The target is an Mrr N-terminal domain-containing protein from Desulfovibrio.

Target sequence: MKIPKFYDLMTPVLRVLENLGGTAPFEIIAEEIVESLEIPKEEACSLYKSCGAGATKIEHNVAYAAKYLCSYGVIEKVEPNVWTLTDKYEPGMVVTHENILDAAKERLMVRSKFGCGV

Starting nanobody, numbered sequentially along the chain: QVQLQESGGGLVQAGGSLRLSCAKSGRGSDRLPTGWFRQAPGKEREFVAAIASFGGRTNYADSVKGRFTILRDKGMNTAYLQMNSLEPEDTAVYYCAAAYTYTSRLEDYAFWGQGTQVTVSS

All structures and outcomes here are computed predictions of the binding interface, not measurements.

## Step 1: R27N

The binder's Arg27, in CDR1, rests against the target's Lys113. What happens when it is shortened to a neutral asparagine?

Predicted binding is about the same. Asn27 only grazes Lys113, which suggests that this contact contributes little. The starting design remains the parent sequence, the best so far, on which each mutation is made and against which it is judged.

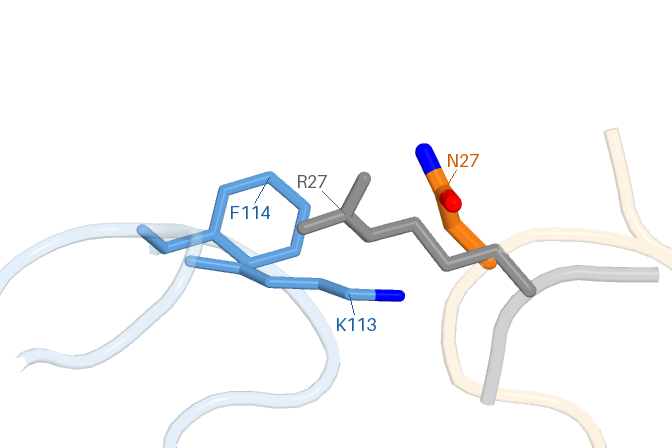
R27N near the target's Lys113 and Phe114, with the old side chain in gray, the new one in orange and target residues in blue. Dashes in these pictures mark polar contacts in a single prediction; only those that persist from model to model count as bonds in the text.

## Step 2: R31Q

Arg31 in CDR1 forms salt bridges with the target's Glu76 and Asp87, packs against Val78 and Thr84, and hydrogen-bonds to Thr23 through its own backbone. Can glutamine take its place?

Computed binding goes down sharply, and the model cannot place the variant reliably. Glutamine is polar but uncharged, so the loss of the salt bridges is a likely cause. Arg31 stays.

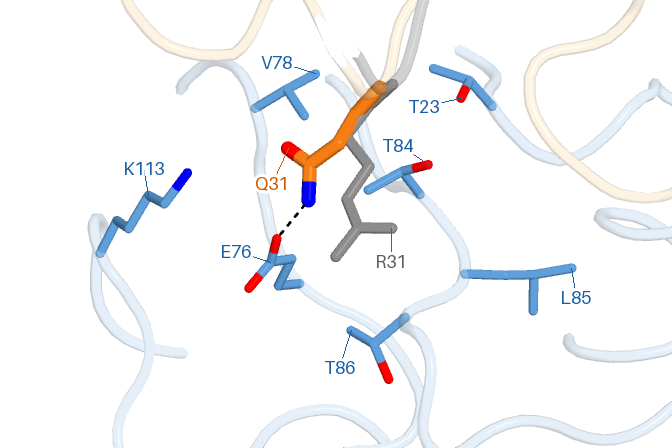
R31Q with target residues including Thr23, Glu76, Val78 and Thr84.

## Step 3: Y102W

In CDR3, Tyr102 makes a backbone-to-backbone hydrogen bond with the target's Leu20. How does the larger ring of tryptophan fare here?

The variant ranks worse, and its position on the target is uncertain. Tryptophan has the same backbone groups, so the known contact does not explain the result, though extra bulk might shift the loop. Tyrosine is retained.

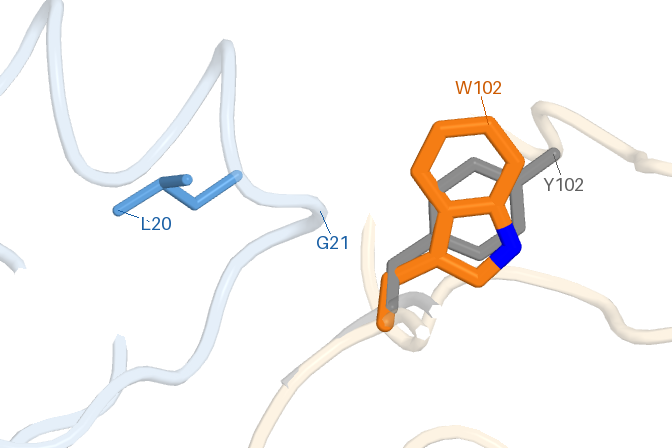
Y102W beside the target's Leu20 and Gly21.

## Step 4: Y100Q

Tyr100, also in CDR3, lies against the target's Pro25, Glu79 and Val82, hydrogen-bonds to Glu79, and pairs its backbone with that of Ala24. What if it becomes glutamine?

Predicted binding is weaker, and no dependable binding arrangement emerges. Glutamine can donate hydrogen bonds, but it probably cannot replace a broad ring lying across proline and valine. The parent sequence is unchanged.

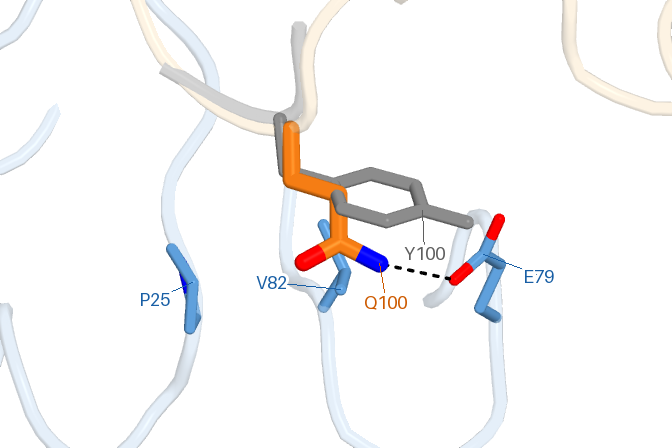
Y100Q with the target's Pro25, Glu79 and Val82.

## Step 5: R31Y

The binder's Arg31 both pairs with the target's Glu76 and Asp87 and packs against Val78 and Thr84. Would tyrosine, with a ring and a hydroxyl, suit this spot?

This mutation is expected to hurt badly and is dropped. The model finds no convincing placement for it. Tyrosine and glutamine differ greatly in shape but both lack a positive charge, which points to charge, along with reach, as what this acidic patch needs.

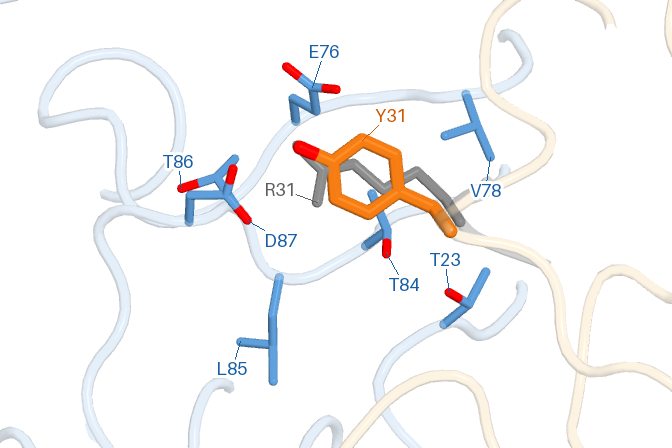
R31Y with target residues including Glu76, Val78, Thr84 and Asp87.

## Step 6: Y100L

The binder's Tyr100 combines packing on the target's Pro25, Glu79 and Val82 with hydrogen bonds to Glu79 and Ala24. What does a purely hydrophobic leucine do here?

Computed binding goes down. Leu100 keeps only the contact with Val82. It seems too short to cover the same surface, and its side chain has nothing polar to offer Glu79, so tyrosine stays.

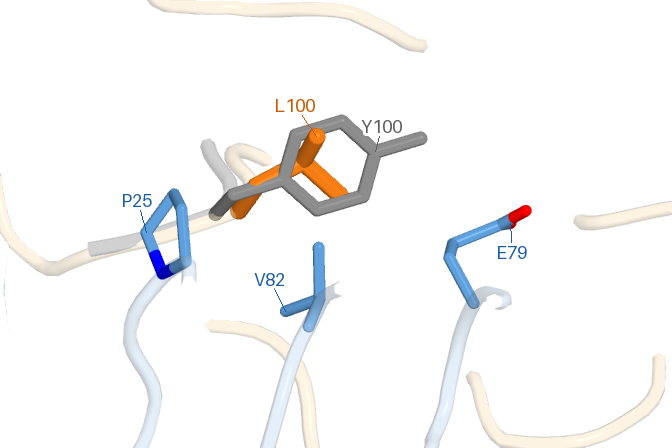
Y100L with the target's Pro25, Glu79 and Val82.

## Step 7: T101D

Thr101 in CDR3 hydrogen-bonds to the backbone of the target's Leu20 and Thr23 and touches Ala24. How does aspartate, similar in size but charged, compare?

It ranks far worse, with no trustworthy docked structure, and is discarded. A plausible reason is that a carboxylate is costly to bury among nonpolar side chains and backbone carbonyls.

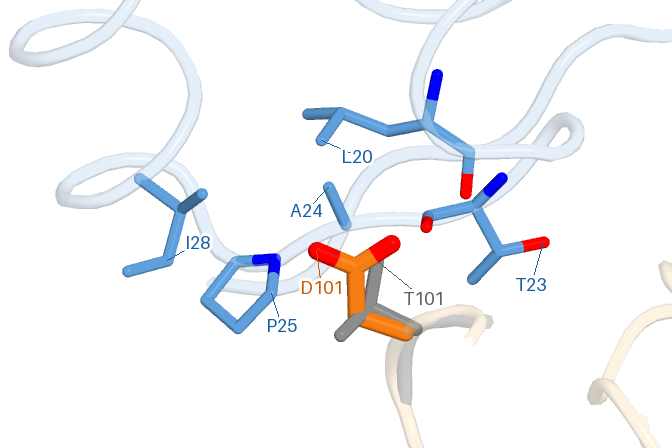
T101D laid onto the parent sequence's pose, with the target's Leu20, Thr23, Ala24, Pro25 and Ile28.

## Step 8: A52G

Ala52 in CDR2 sits against the target's Gly21. What follows when its methyl group is removed?

Predicted binding is much weaker, and the model no longer settles on a position for the binder. So small a contact hardly explains so large a drop. Glycine may also loosen the loop that presents the binder's Ser53 and Phe54. Alanine is kept.

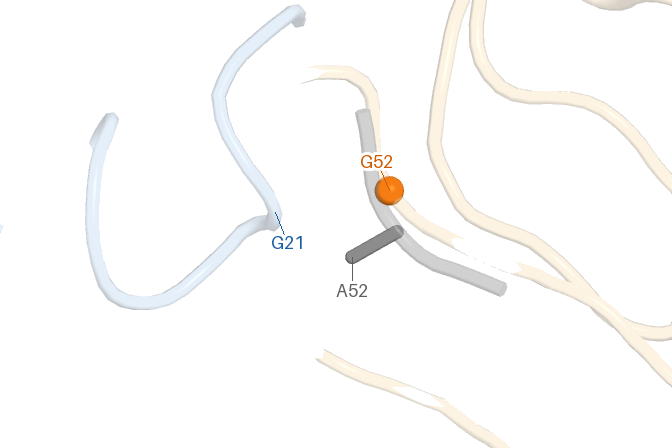
A52G next to the target's Gly21.

## Step 9: G28K

Gly28 in CDR1 has no consistent contact with the target. What comes of placing a long, positively charged lysine here?

Computed binding goes up. Lys28 forms a salt bridge with the target's Glu76 and packs against Glu76 and Val78, while the binder's Phe54 picks up a contact with Gly22. The gain probably comes from reaching the acidic patch that Arg31 already uses. G28K joins the parent sequence.

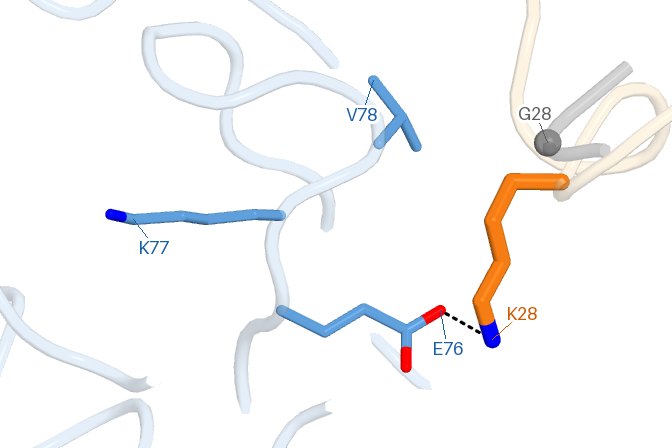
G28K with the target's Glu76, Lys77 and Val78.

## Step 10: Y102F

In the new parent sequence, Tyr102 only brushes the target's Leu20, Gly21 and Thr23. What is the effect of removing its hydroxyl?

The ranking hardly moves. Phe102 makes the same faint contacts, so the hydroxyl appears dispensable. Together with the tryptophan result, this suggests that ring size matters more than polarity here. Tyr102 remains.

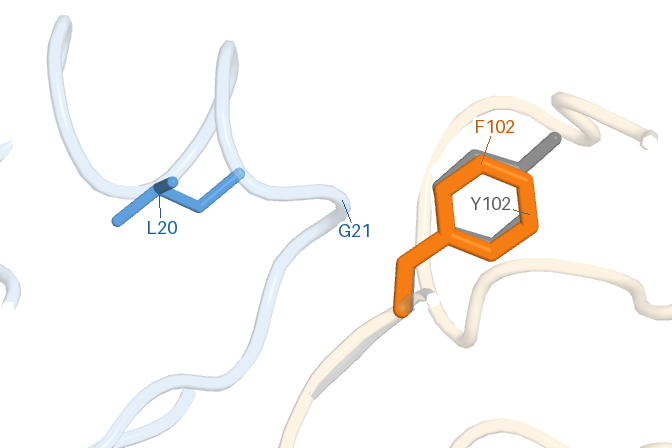
Y102F beside the target's Leu20 and Gly21.

## Step 11: S53G

Ser53 in CDR2 pairs its backbone with that of the target's Gly21, and its side chain hydrogen-bonds to Thr23 and the Gly21 backbone. What happens with glycine in its place?

Computed binding goes down steeply. Gly53 preserves the backbone pairing but loses the side-chain bonds. The serine hydroxyl seems to fasten CDR2 to this turn in the target, and added flexibility may worsen the loss. Serine stays.

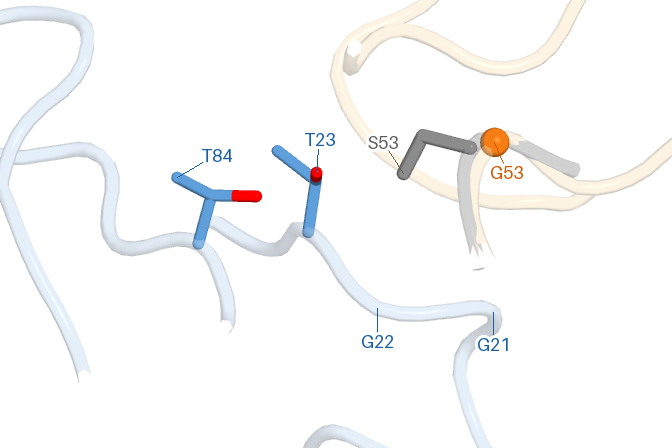
S53G with the target's Gly21, Gly22, Thr23 and Thr84.

## Step 12: Y100M

The binder's Tyr100 now packs against the target's Glu79 and Val82 and still hydrogen-bonds to Glu79. Is a long, flexible methionine a match for it?

The variant ranks worse and is set aside. Met100 still packs against Glu79 and Val82, but the hydrogen bond is gone, as is the contact between the binder's Phe54 and the target's Gly22. Since glutamine, leucine and methionine all fall short, the site probably favors a ring and a hydrogen-bond donor together.

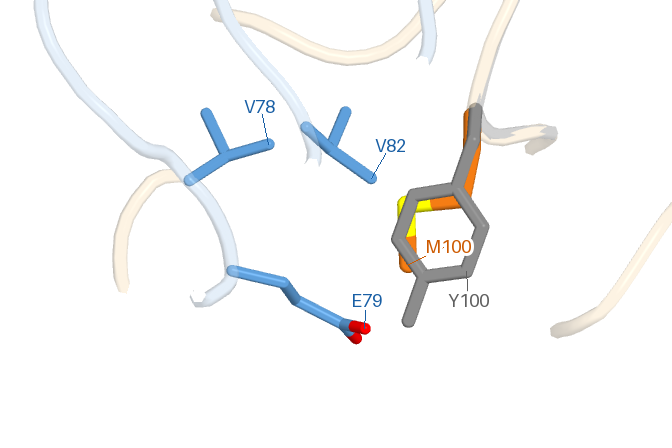
Y100M with the target's Val78, Glu79 and Val82.

## Step 13: L32A

Leu32 in CDR1 leans on the target's Val78. How does the design respond when it is trimmed to alanine?

The mutation is expected to hurt a great deal, and the modelled complex becomes unreliable. Beyond the lost hydrophobic contact, leucine may brace the loop that carries the binder's Lys28 and Arg31. It is left in place.

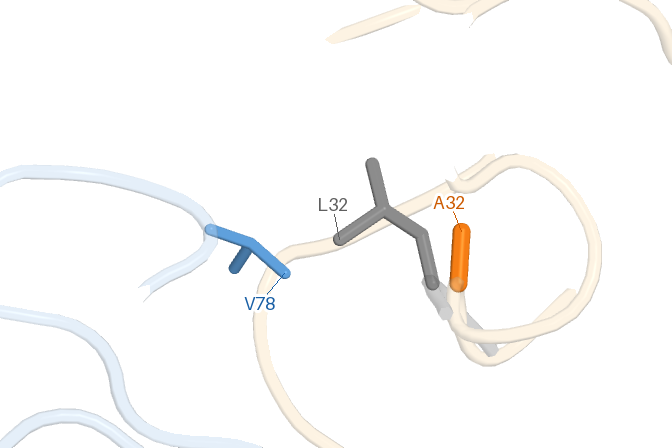
L32A near the target's Val78.

## Step 14: F54T

Phe54 in CDR2 nestles among the target's Glu18, Gly22, Leu85, Tyr89 and Pro91, with a backbone-to-backbone hydrogen bond to Gly21. What does a small, polar threonine do in this position?

Predicted binding is far weaker. Thr54 merely skims Gly21 and Gly22, apparently leaving a largely hydrophobic pocket empty. Elsewhere, the binder's Pro33 gains packing on Thr23, and its Tyr102 touches Gly21 and pairs with the Leu20 backbone, but these contacts do not compensate. Phe54 stays.

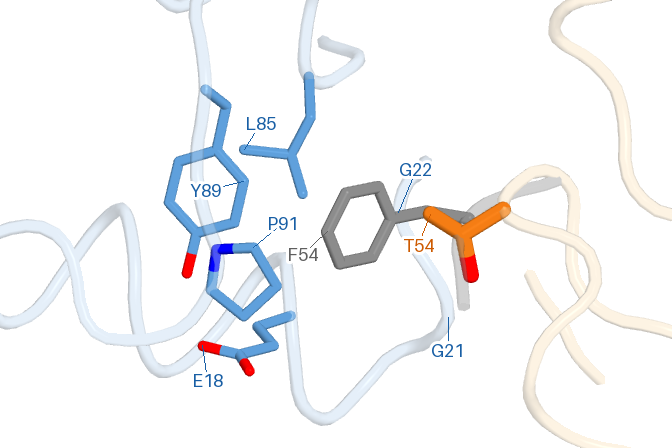
F54T with the target's Glu18, Gly21, Gly22, Leu85, Tyr89 and Pro91.

## Step 15: F54W

The binder's Phe54 occupies that pocket, lined by the target's Glu18, Leu85, Tyr89 and Pro91. How does tryptophan compare?

Computed binding holds about level. Trp54 packs against the same lining and keeps the backbone bond to Gly21, though not the contact with Gly22. The pocket seems to need an aromatic-sized occupant without rewarding further bulk, and the parent sequence keeps phenylalanine.

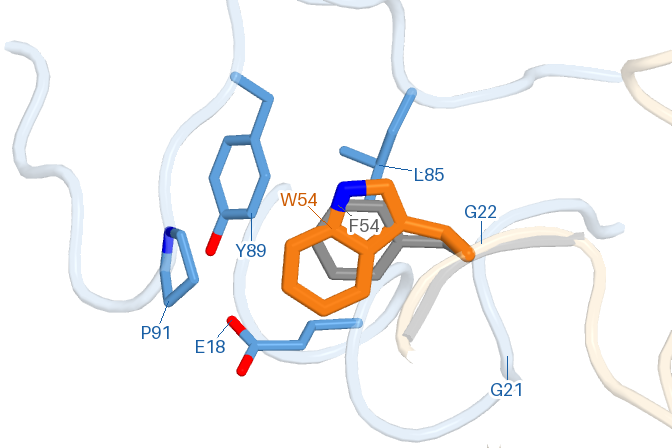
F54W with the target's Glu18, Gly21, Gly22, Leu85, Tyr89 and Pro91.

## Step 16: P33Y

Pro33 in CDR1 makes only glancing contact with the target's Thr23. What if tyrosine replaces it?

The design ranks far worse, and the model cannot dock it with confidence. The faint original contact does not account for this. Tyrosine may crowd the target's turn from Leu20 to Thr23, or the loop may depend on proline's rigidity. Proline is retained.

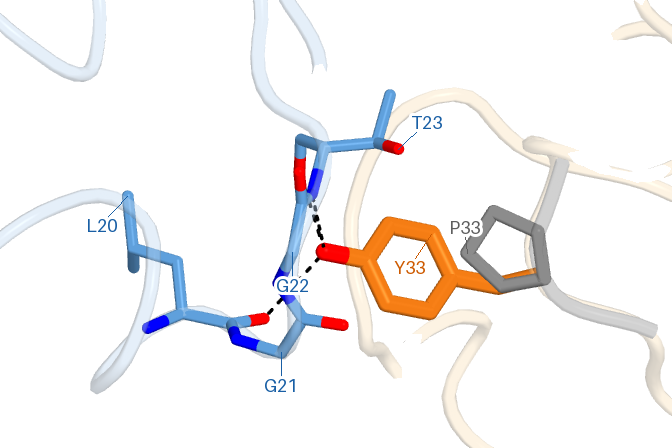
P33Y with the target's Leu20, Gly21, Gly22 and Thr23.

## Step 17: T101L

The binder's Thr101 now hydrogen-bonds to the backbone of the target's Thr23 and touches Ala24. What results from exchanging it for leucine?

Predicted binding is stronger. Leu101 gives up the hydrogen bond but packs against Leu20, Ala24 and Pro25. The binder's Tyr100 also gains contact with Val78, while its Phe54 loses touch with Gly22. The site appears to value nonpolar packing over a polar bond, which also fits the aspartate result. T101L enters the parent sequence.

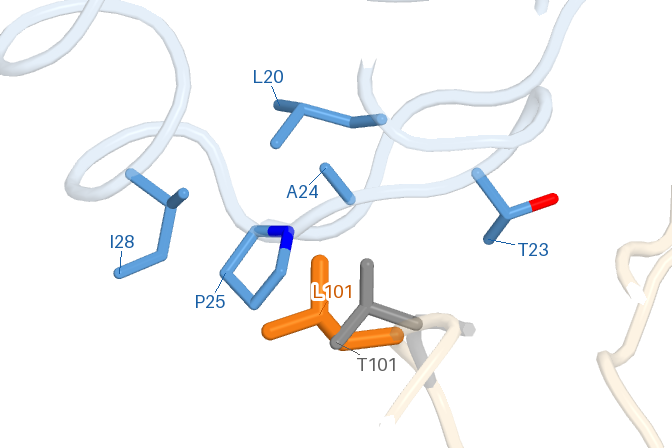
T101L with the target's Leu20, Thr23, Ala24, Pro25 and Ile28.

## Step 18: R57I

Arg57 in CDR2 hydrogen-bonds to the backbone of the target's Asn19. What difference does isoleucine make?

Predicted binding is essentially unchanged. Ile57 has only slight contact with Glu18 and Gly21, and the binder's Arg27 no longer lies against the target's like-charged Lys113. The lost hydrogen bond may be worth little, or relief of that repulsion may offset it. The mutation is not carried forward.

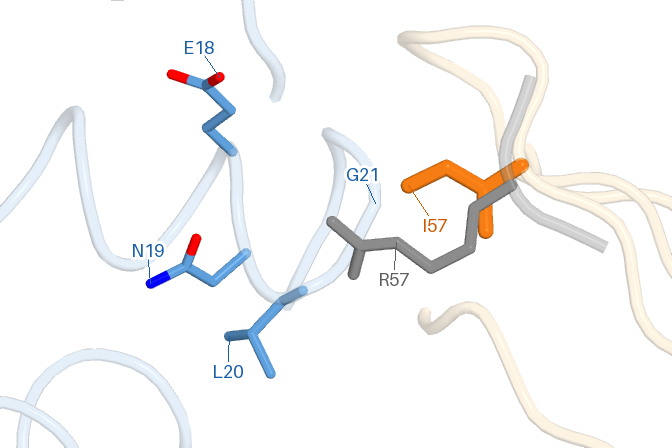
R57I with the target's Glu18, Asn19, Leu20 and Gly21.

## What the target wants

The best design carries G28K/T101L. It ranks far better than the starting nanobody, and its predicted interface is moderately confident.

Final sequence: QVQLQESGGGLVQAGGSLRLSCAKSGRKSDRLPTGWFRQAPGKEREFVAAIASFGGRTNYADSVKGRFTILRDKGMNTAYLQMNSLEPEDTAVYYCAAAYLYTSRLEDYAFWGQGTQVTVSS

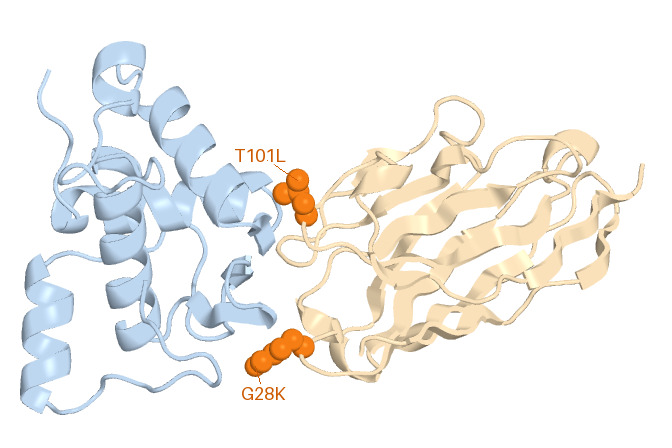
The final complex, with the target in pale blue, the binder in pale orange and the side chains that differ from the start as orange spheres.

The predictions favor long, positively charged side chains at binder positions 28 and 31, facing the target's acidic patch: Lys28 pairs with Glu76, and Arg31 with Glu76 and Asp87. They favor an aromatic ring at position 54, either phenylalanine or tryptophan, for the pocket formed by the target's Glu18, Leu85, Tyr89 and Pro91.

Along the target's stretch from Leu20 to Pro25, the preferred binder residues are Ala52 against Gly21, Ser53 with its hydroxyl bonded to Gly21 and Thr23, and a hydrophobic Leu101 over Leu20, Ala24 and Pro25. Next door, Tyr100 offers both a ring for the target's Val78 and Val82 and a hydroxyl for Glu79. The binder's Leu32 and Pro33 are best preserved, perhaps because they shape CDR1, whereas positions 27 and 57 tolerate the substitutions tried, and position 102 accepts phenylalanine.

The changes to avoid in the binder, according to these predictions, are losing the charge at 31, shrinking 32 or 54, placing glycine at 52 or 53, giving up the ring at 100, putting an acid at 101, and adding bulk at 33 or 102.